A nanobody against a Lachnospiraceae helix-turn-helix domain

The surface this nanobody covers is made of one side of a helix, a neighboring strand and the loops around them. The helix displays aromatic side chains next to a small polar one, and the strand offers both side chains and backbone hydrogen-bonding groups. The target is a helix-turn-helix type 11 domain-containing protein from Lachnospiraceae, and the sequence used may be just one domain of it.

Target sequence: MDTAHRRMEIISILSVKRHITSRELAWELGVTMCTIHHDIFVLSFDYPIYTKPGCCGGVFITENYKPYTTCITSFLHYNK

Starting nanobody: EVQLVESGGGLVQAGGSLRLSCVASGIDIEYYNIAWYRQPPGNERDWVATIFGDNTYYADSVKGRFTVSRDNAKNTLYLQMNSLEPEDTATYYCWDNYSNIWGQGTLVTVSS

A model of the two together, with the target as the first chain:
């Protein structure tokens, strides 16, 4: 899975779960936590992603974000 | 409602320093991508620096000269600008990825 597809998969996961740890994302996608942190930084310019530290923390997407934009954006990205 | 207010701009000679502030309300800046952008006269807005989580990120043109930081108790973002060059002349804006709004901007003019 290339970088663009991995980043779209992260958005798809967040759109369903609303919250996931960086460790769980790294495990699910077969990459390092450093790779996930960089992906989240890049995605944070286009999506309302936020992070919280600590044991109850992780990666979040704001619930009132355009509910179908992530799926539409992923589709439009690949089909231009 | 989210509000971002930039301040600290002014006229400075090349090689000088300035510290910009962005006071935020309606958003907890600790958790979101809160960024500095700049718009040079007659040009597009360009990304300058971001603080996101516990990490800071910089455009190549400012690395080693600018430092982004935040004070979570004051809900304020800072940009320390050192070794300023005339090409750093721009209106500097604060932005956040939750509201996707811009502050009013603060003008920085660097004279040679």
């Amino acid at each position: 899975m290339d970088t663009a597809h991995r980043r779209m998969e992260i958005i798809s996961i967040l759109s369903v779960k609303r919250h996931i740890t960086s460790r769980e994302l790294a495990w699910e996608l077969g990459v390092t936590m450093c790779t996930i942190h960089h992906d989240i930084f890049v995605l944070s310019f286009d999506y309302p992603i936020y992070t919280k530290p600590g044991c109850c923390g992780g990666v979040f997407i704001t619930e009132n974000y355009k509910p179908y934009t992530t799926c539409i954006t992923s589709f439009l990205h690949y089909n231009k | 409602e989210v509000q971002l207010v930039e301040s600290g701009g002014g006229l400075v000679q090349a090689g000088g320093s300035l510290r910009l502030s962005c006071v935020a309300s309606g958003i907890d800046i600790e958790y979101y991508n809160i960024a500095w952008y700049r718009q040079p006269p007659g040009n597009e807005r360009d990304w300058v620096a971001t603080i996101f989580g516990d990490n800071t990120y910089y455009a190549d043109s400012v690395k080693g000269r600018f430092t982004v930081s935040r004070d979570n108790a004051k809900n304020t973002l800072y940009l320390q600008m050192n070794s300023l060059e005339p090409e750093d002349t721009a209106t500097y804006y604060c932005w956040d990825n939750y509201s996707n709004i811009w502050g009013q901007g603060t003008l920085v003019t660097v004279s040679s």

All structures and binding changes here come from computation, and none has been observed at the bench. Residues are numbered sequentially along each chain, without an antibody numbering scheme.

On the target, the helix contributes Ile40, Phe41, Ser44 and Phe45, and the strand runs from Ile49 to Lys52. The nanobody meets them with all three CDR loops and with framework Trp47, which lies against Phe41 and Phe45. Each variant is made from the best design so far and compared with it.

The first variant combines Asn33→Gly in CDR1 with Thr50→Asn in CDR2. Asn33 hydrogen-bonds to the target's Ser44 and rests against Ser44 and Phe45, while Thr50 touches the target's Phe41. Taken together, the substitutions appear to disfavor predicted binding strongly. The variant cannot be placed on the target with confidence, so it has no new contacts to read. Glycine has no side chain to make the hydrogen bond, and asparagine lacks threonine's methyl group for an aromatic neighbor. Either loss could matter.

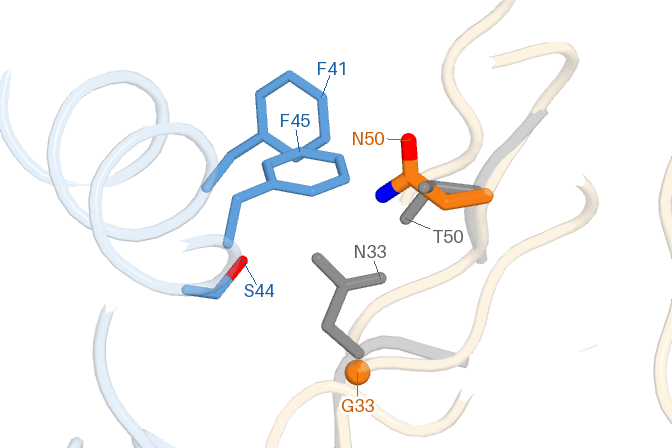
Asn33→Gly and Thr50→Asn laid onto the earlier pose near Phe41, Ser44 and Phe45, with old side chains in gray, new ones in orange and target residues in blue. The close-ups each come from a single predicted structure, whose polar contacts are dashed; a bond that most other predictions lack is treated as absent in the text.

Next come Tyr32→Ile and Phe52→Val. Tyr32, in CDR1, lies against the target's Tyr50 and hydrogen-bonds to its Thr62. Phe52, in CDR2, sits between the target's helix and strand, touching Ile40, Phe41, Ser44, Ile49, Tyr50 and Thr51. If this pair goes ahead, the starting design is expected to remain by far the better binder. No reliable pose emerges. Both rings give way to smaller branched side chains that probably cover less surface, though the effects cannot be separated.

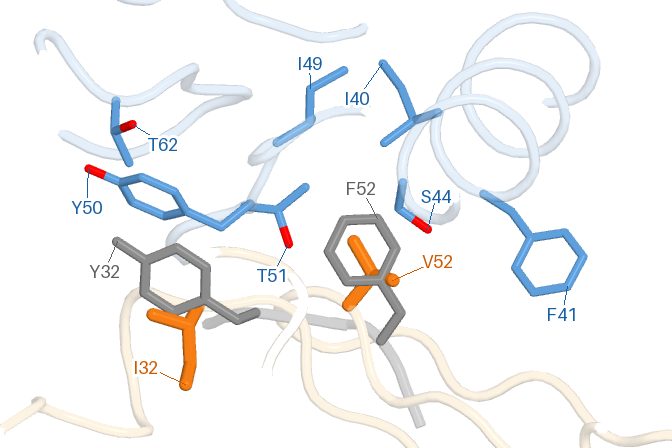
Phe52→Val and Tyr32→Ile, with target residues including Ile40, Phe41, Tyr50 and Thr62.

Phe52→Val is then paired with Tyr31→Pro. The binder's Tyr31, in CDR1, lies along the target's Tyr50, Thr51 and Lys52 and makes a backbone-to-backbone hydrogen bond with Thr51. The predicted affinity trails that of the starting design by a wide margin, and the placement is uncertain. Proline restricts the backbone and has no amide hydrogen, which could disturb the pairing with the strand, but the valine might account for the loss by itself.

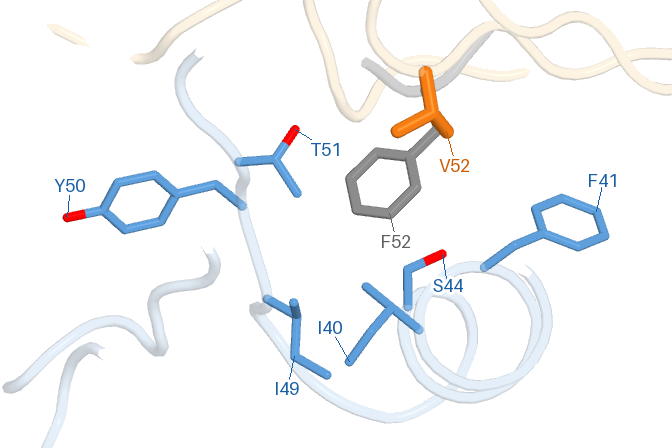
Phe52→Val laid onto the earlier pose among Ile40, Phe41, Ser44 and Ile49 to Thr51.

Asn33→Leu and Phe52→Met change the binder's two residues that meet the target's Ser44 from CDR1 and CDR2. Predicted affinity after these substitutions is greatly reduced, with no dependable pose. Leucine is about the size of asparagine but cannot hydrogen-bond to the serine, and methionine is a flexible chain in place of a rigid ring. Being hydrophobic may not be enough at one or both sites.

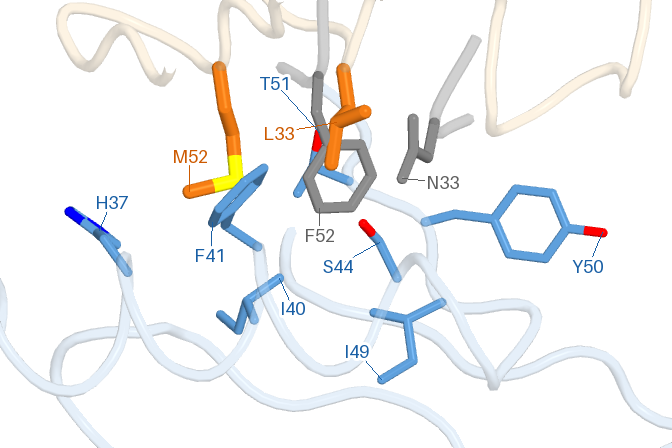
Phe52→Met and Asn33→Leu, with target residues including His37, Phe41, Ser44 and Ile49.

Another variant carries Tyr31→Phe, at the contact with the target's strand, and Phe52→Asp, between strand and helix. Together they appear to weigh heavily against modelled binding, and the complex is left undefined. Tyr31 loses only a hydroxyl, so the aspartate is the likelier cause: it would put a charge among largely nonpolar neighbors. The pairing does not prove this.

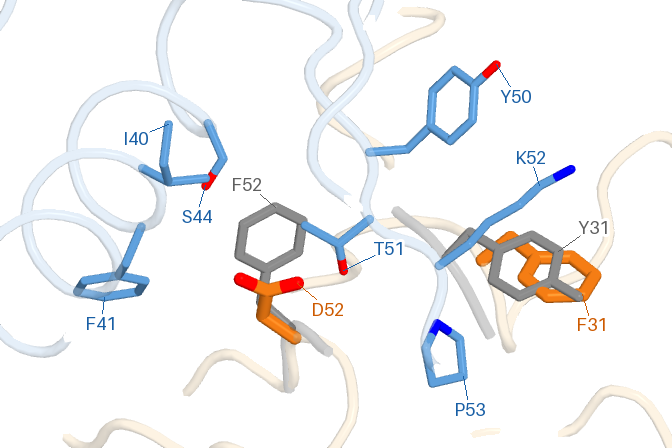
Phe52→Asp and Tyr31→Phe laid onto the earlier pose, with Ile40, Phe41, Ser44 and Tyr50 to Pro53.

Phe52→Leu is tried alone, replacing the ring that reaches from the target's Ile40 and Phe41 across to Ile49 and Thr51. With this substitution, the starting design is predicted to stay much the stronger binder. Again no pose is convincing, and this time a single position is responsible. Leucine keeps the hydrophobic character, so the site probably needs the reach and flat shape of the ring.

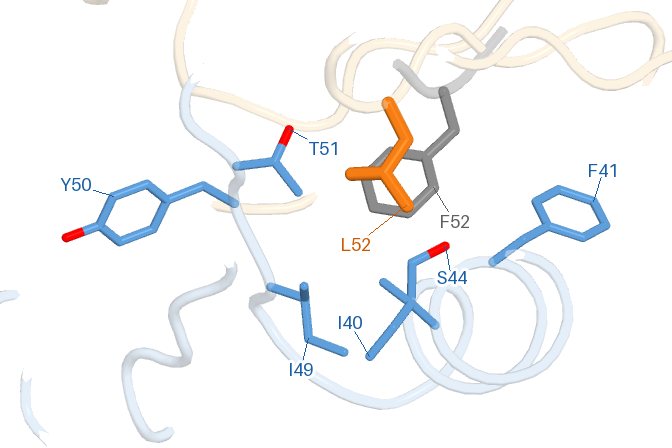
Phe52→Leu with Ile40, Phe41, Ser44, Ile49, Tyr50 and Thr51.

Asn33→Tyr, also alone, replaces the small amide that bonds to the target's Ser44 beside Phe45. The computed affinity it confers falls far short of the starting design's, and the nanobody finds no settled position. Tyrosine can hydrogen-bond, but its hydroxyl lies much farther from the backbone. The site seems to suit a short polar group that reaches the serine without crowding the helix.

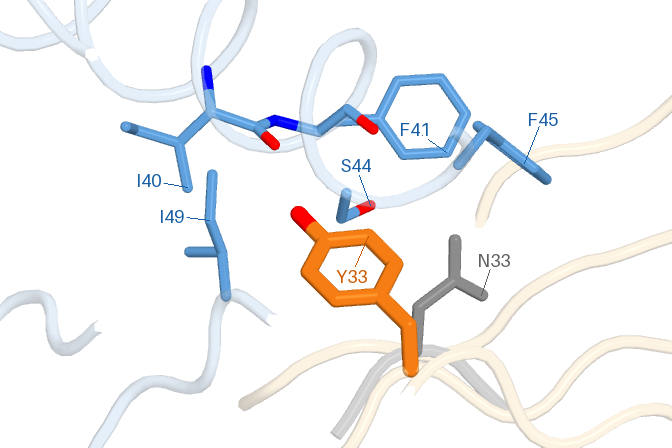
Asn33→Tyr laid onto the earlier pose near Ile40, Phe41, Ser44, Phe45 and Ile49.

Tyr31→Pro and Asn33→Leu are now combined, changing the CDR1 residues that hydrogen-bond to the target's Thr51 and Ser44. Expected affinity for the target drops steeply, and no trustworthy arrangement is found. The binder's Phe52 is intact here, so that ring evidently cannot hold the interface when the loop may be losing its grip on both strand and helix.

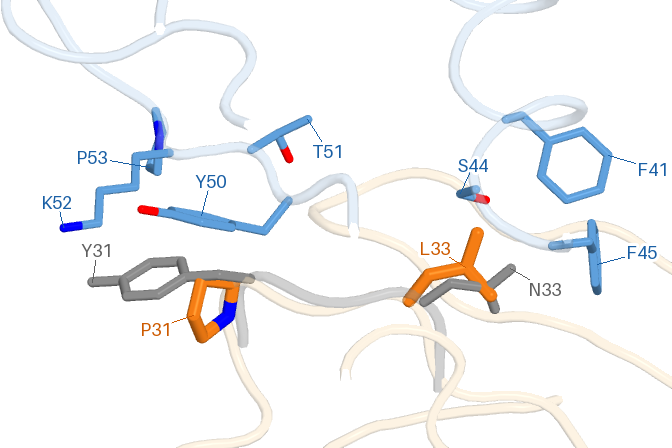
Tyr31→Pro and Asn33→Leu laid onto the earlier pose, with Phe41, Ser44, Phe45 and Tyr50 to Pro53.

The next variant has Asn33→Asp, at the bond to the target's Ser44, and Tyr57→Trp, in CDR2, where the tyrosine leans on the target's Phe41. The pair appears to disfavor computed binding strongly and yields no credible complex. Aspartate keeps asparagine's shape but adds a charge and cannot donate a hydrogen bond, while tryptophan needs more room than tyrosine. Which matters more is unresolved.

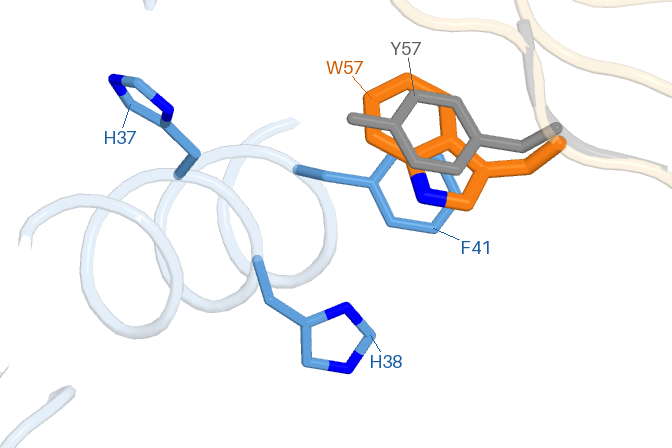
Tyr57→Trp laid onto the earlier pose beside His37, His38 and Phe41.

Asn97→Glu moves to CDR3. The binder's Asn97 touches the target's Ser44 and hydrogen-bonds to the backbone of Ser44, Tyr47 and Ile49, where the helix gives way to loop and strand. If it goes ahead, the starting design is predicted to be the far better binder. The variant has no well-supported pose. An amide can both donate and accept hydrogen bonds, whereas a carboxylate only accepts and would be repelled by backbone carbonyls. That mismatch, perhaps with the added length, is the likely problem.

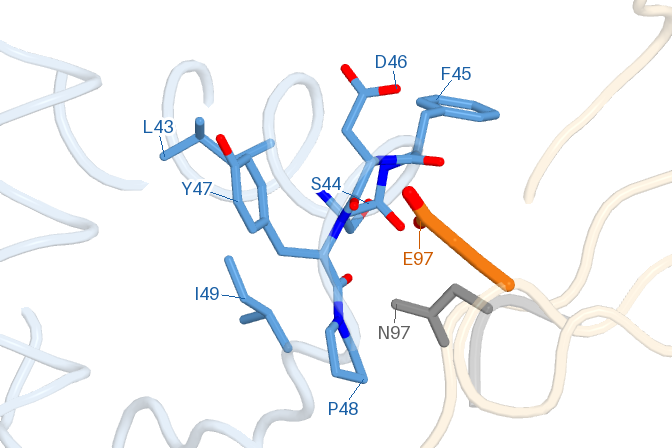
Asn97→Glu laid onto the earlier pose beside the target stretch from Leu43 to Ile49.

Tyr32→Trp comes with Asn100→Gly. Tyr32 touches the target's Tyr50 and bonds to its Thr62, while Asn100, in CDR3, has no steady contact with the target. The predicted affinity conferred by the pair exceeds that of the starting design, so both are carried forward. Trp32 lies against the target's Pro48, Ile49, Tyr50 and Thr62. The hydrogen bond to Thr62 is gone, as is a contact between the binder's Tyr98 and Thr62, and Gly100 also stays clear of the target. The broader ring plausibly more than repays those losses, but this variant cannot divide the credit.

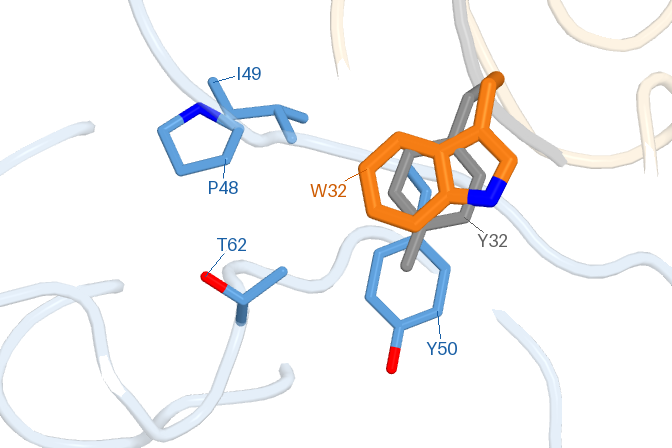
Tyr32→Trp with Pro48, Ile49, Tyr50 and Thr62.

Ile34→Met changes a CDR1 residue that makes no consistent contact with the target. Predicted affinity after the substitution is improved, and this becomes the best design so far. Met34 has no steady target contact either, so the contacts do not explain the gain. This position usually faces the nanobody's core and might influence how CDR1 sits, but that is conjecture.

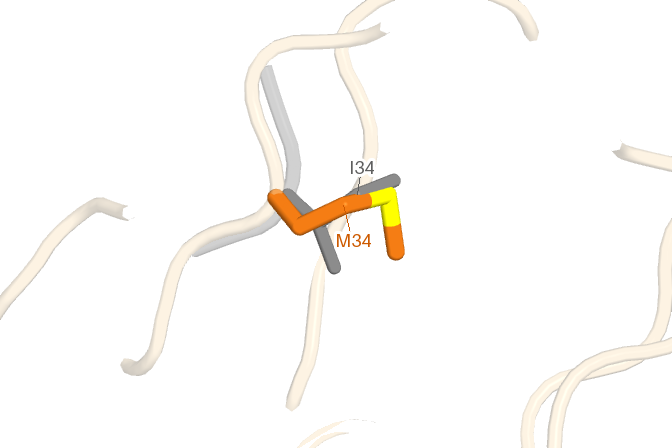
Ile34→Met, with the old binder laid onto the new pose and no target residue close enough to be drawn.

On this background, Asn33→His and Asn97→Asp are made together. Asn33 still bonds to the target's Ser44 and touches Phe45, and Asn97 bonds to the backbone of Ser44, Tyr47 and Ile49. The substitutions appear very unfavorable to predicted binding, leaving the pose undetermined. Histidine is bulkier than asparagine, and aspartate, like glutamate, cannot donate hydrogen bonds to the backbone. Both explanations agree with earlier variants, and neither is isolated here.

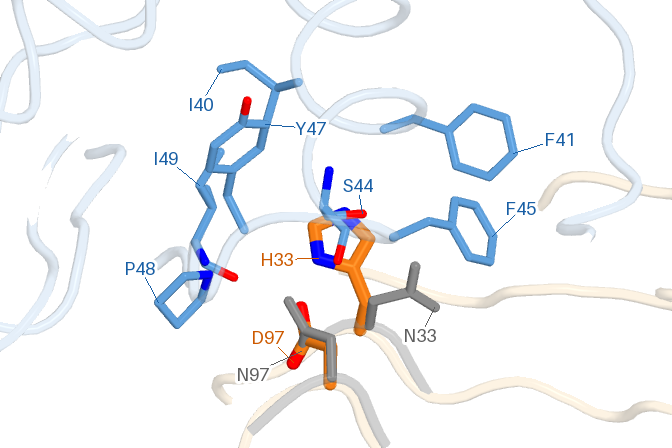
Asn97→Asp and Asn33→His laid onto the earlier pose, with target residues including Ser44, Phe45, Tyr47 and Ile49.

Tyr57→Asn replaces the CDR2 ring that rests on the target's Phe41. If it is adopted, the best design so far is expected to outperform it by a large margin. Asn57 still touches Phe41 and gains a hydrogen bond to the target's Tyr78. The binder's Thr50 picks up a contact with Phe45, but its Trp47 loses Phe41. The likely reading is that a new polar contact does not compensate for thinner aromatic cover around Phe41.

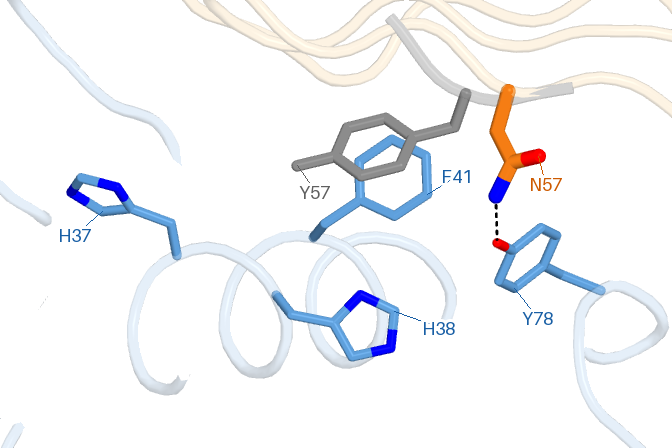
Tyr57→Asn with His37, His38, Phe41 and Tyr78.

Asn33→Asp and Thr50→Asn alter the binder's contacts with the target's Ser44 and Phe45 and with its Phe41, respectively. Their modelled affinity lies far below that of the best design so far, and no clear binding geometry results. Each has already appeared with a different partner and a similar result. Extra charge or polarity beside the helix's phenylalanines may be costly, but neither substitution has been tested alone.

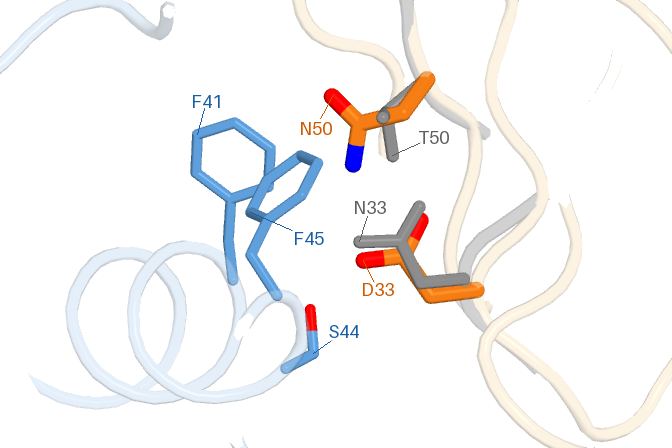
Asn33→Asp and Thr50→Asn laid onto the earlier pose near Phe41, Ser44 and Phe45.

Glu30→Ser shortens a CDR1 side chain that only grazes the target's Pro53. Predicted affinity after the substitution is essentially unchanged, and Glu30 is kept. Ser30 just brushes the target's Thr51. The position seems to lie at the rim of the interface, where this change of length and charge makes little difference.

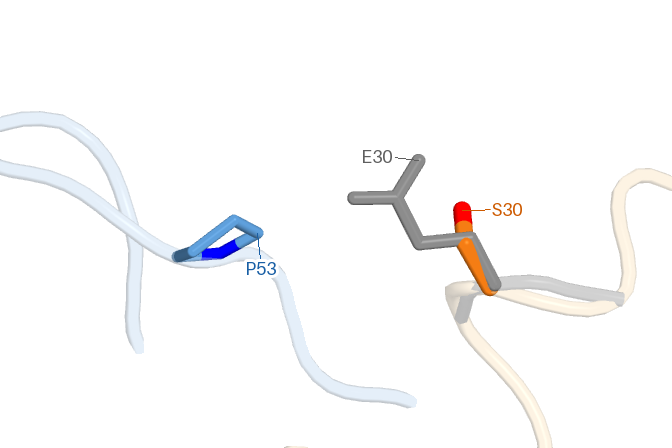
Glu30→Ser beside Pro53.

Trp32→Tyr restores the original residue in place of the ring covering the target's Pro48, Ile49, Tyr50 and Thr62. Taken on its own, it appears to disfavor predicted binding, so tryptophan stays. Tyr32 touches only Tyr50 and does not recover its bond to Thr62. With the binder's Met34 and Gly100 held constant, this comparison shows that the tryptophan contributes in its own right, probably by covering more of the patch.

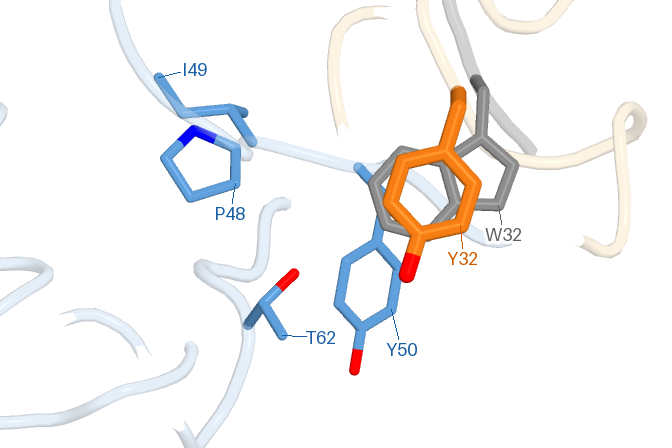
Trp32→Tyr with Pro48, Ile49, Tyr50 and Thr62.

Phe52→Ile is combined with Asn55→Gln, both in CDR2. Phe52 still spans the target's helix and strand, and Asn55 makes only glancing contact with the target's His37. With this pair, the best design so far is predicted to remain the better binder. The longer Gln55 now rests against His37, but Ile52 keeps only the target's Thr51. The contacts lost at position 52 probably outweigh whatever the glutamine adds.

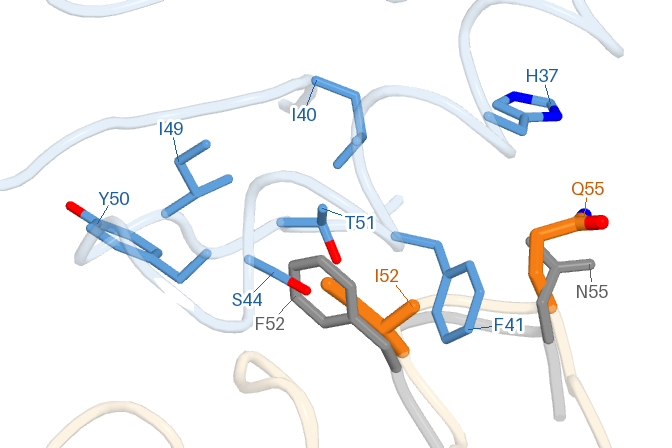
Phe52→Ile and Asn55→Gln, with target residues including His37, Ile40, Phe41 and Thr51.

Phe52→Ile is also made alone, removing the ring from among the target's Ile40, Phe41, Ser44, Ile49, Tyr50 and Thr51. Its predicted affinity trails that of the best design so far. Ile52 again touches only Thr51, and the pose shifts: the backbone of the binder's Gly53 hydrogen-bonds to Thr51, and its Tyr57 bonds to the backbone of the target's His37. These bonds apparently do not replace a ring that bridges helix and strand. The loss is milder than with leucine, but the backgrounds differ, so the two cannot be ranked directly.

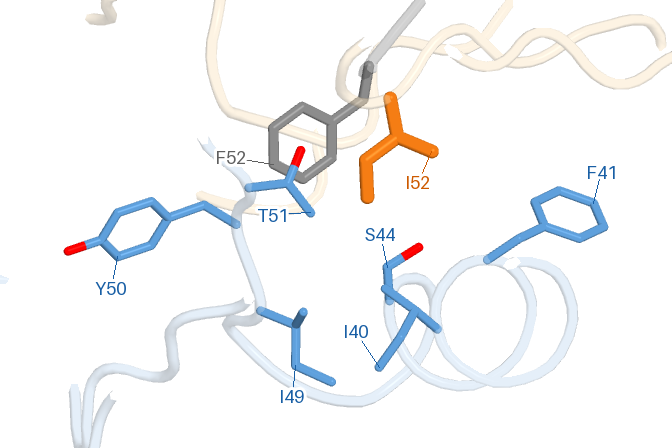
Phe52→Ile with Ile40, Phe41, Ser44, Ile49, Tyr50 and Thr51.

The best design overall carries Tyr32→Trp, Ile34→Met and Asn100→Gly. It is predicted to bind far better than the starting nanobody, with moderate confidence in the modelled interface.

Final nanobody: EVQLVESGGGLVQAGGSLRLSCVASGIDIEYWNMAWYRQPPGNERDWVATIFGDNTYYADSVKGRFTVSRDNAKNTLYLQMNSLEPEDTATYYCWDNYSGIWGQGTLVTVSS

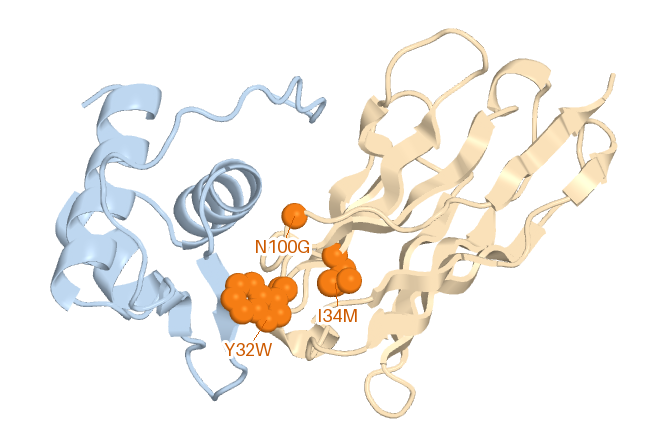
The whole final complex, with the target in pale blue, the binder in pale orange and the side chains that differ from the start as orange spheres.

For this target, the predictions favor aromatic side chains on the exposed patches and short, neutral amides around its Ser44. The binder's position 52 does best with phenylalanine between helix and strand, and position 32 with tryptophan across the target's Pro48 to Tyr50 and Thr62. Tyrosine at 57 covers the target's Phe41, alongside the binder's Thr50 and Trp47, while Trp47 and Trp95 cover Phe45. Asparagine is favored at 33, for the bond to Ser44, and at 97, for the bonds to the target's backbone. Tyr31 pairs with the strand, though neither it nor Thr50 has been varied alone. Methionine at 34 helps for reasons the contacts do not reveal, glycine at 100 has no separately established benefit, and position 30 tolerates serine.

The predictions argue against aliphatic replacements for the ring at 52, a bulky residue at 33, an acid at 97, and giving up aromatic coverage at 32 or 57 for the prospect of a hydrogen bond. Proline at 31 and aspartate at 33 or 52 also warrant caution, although they appear only in combinations.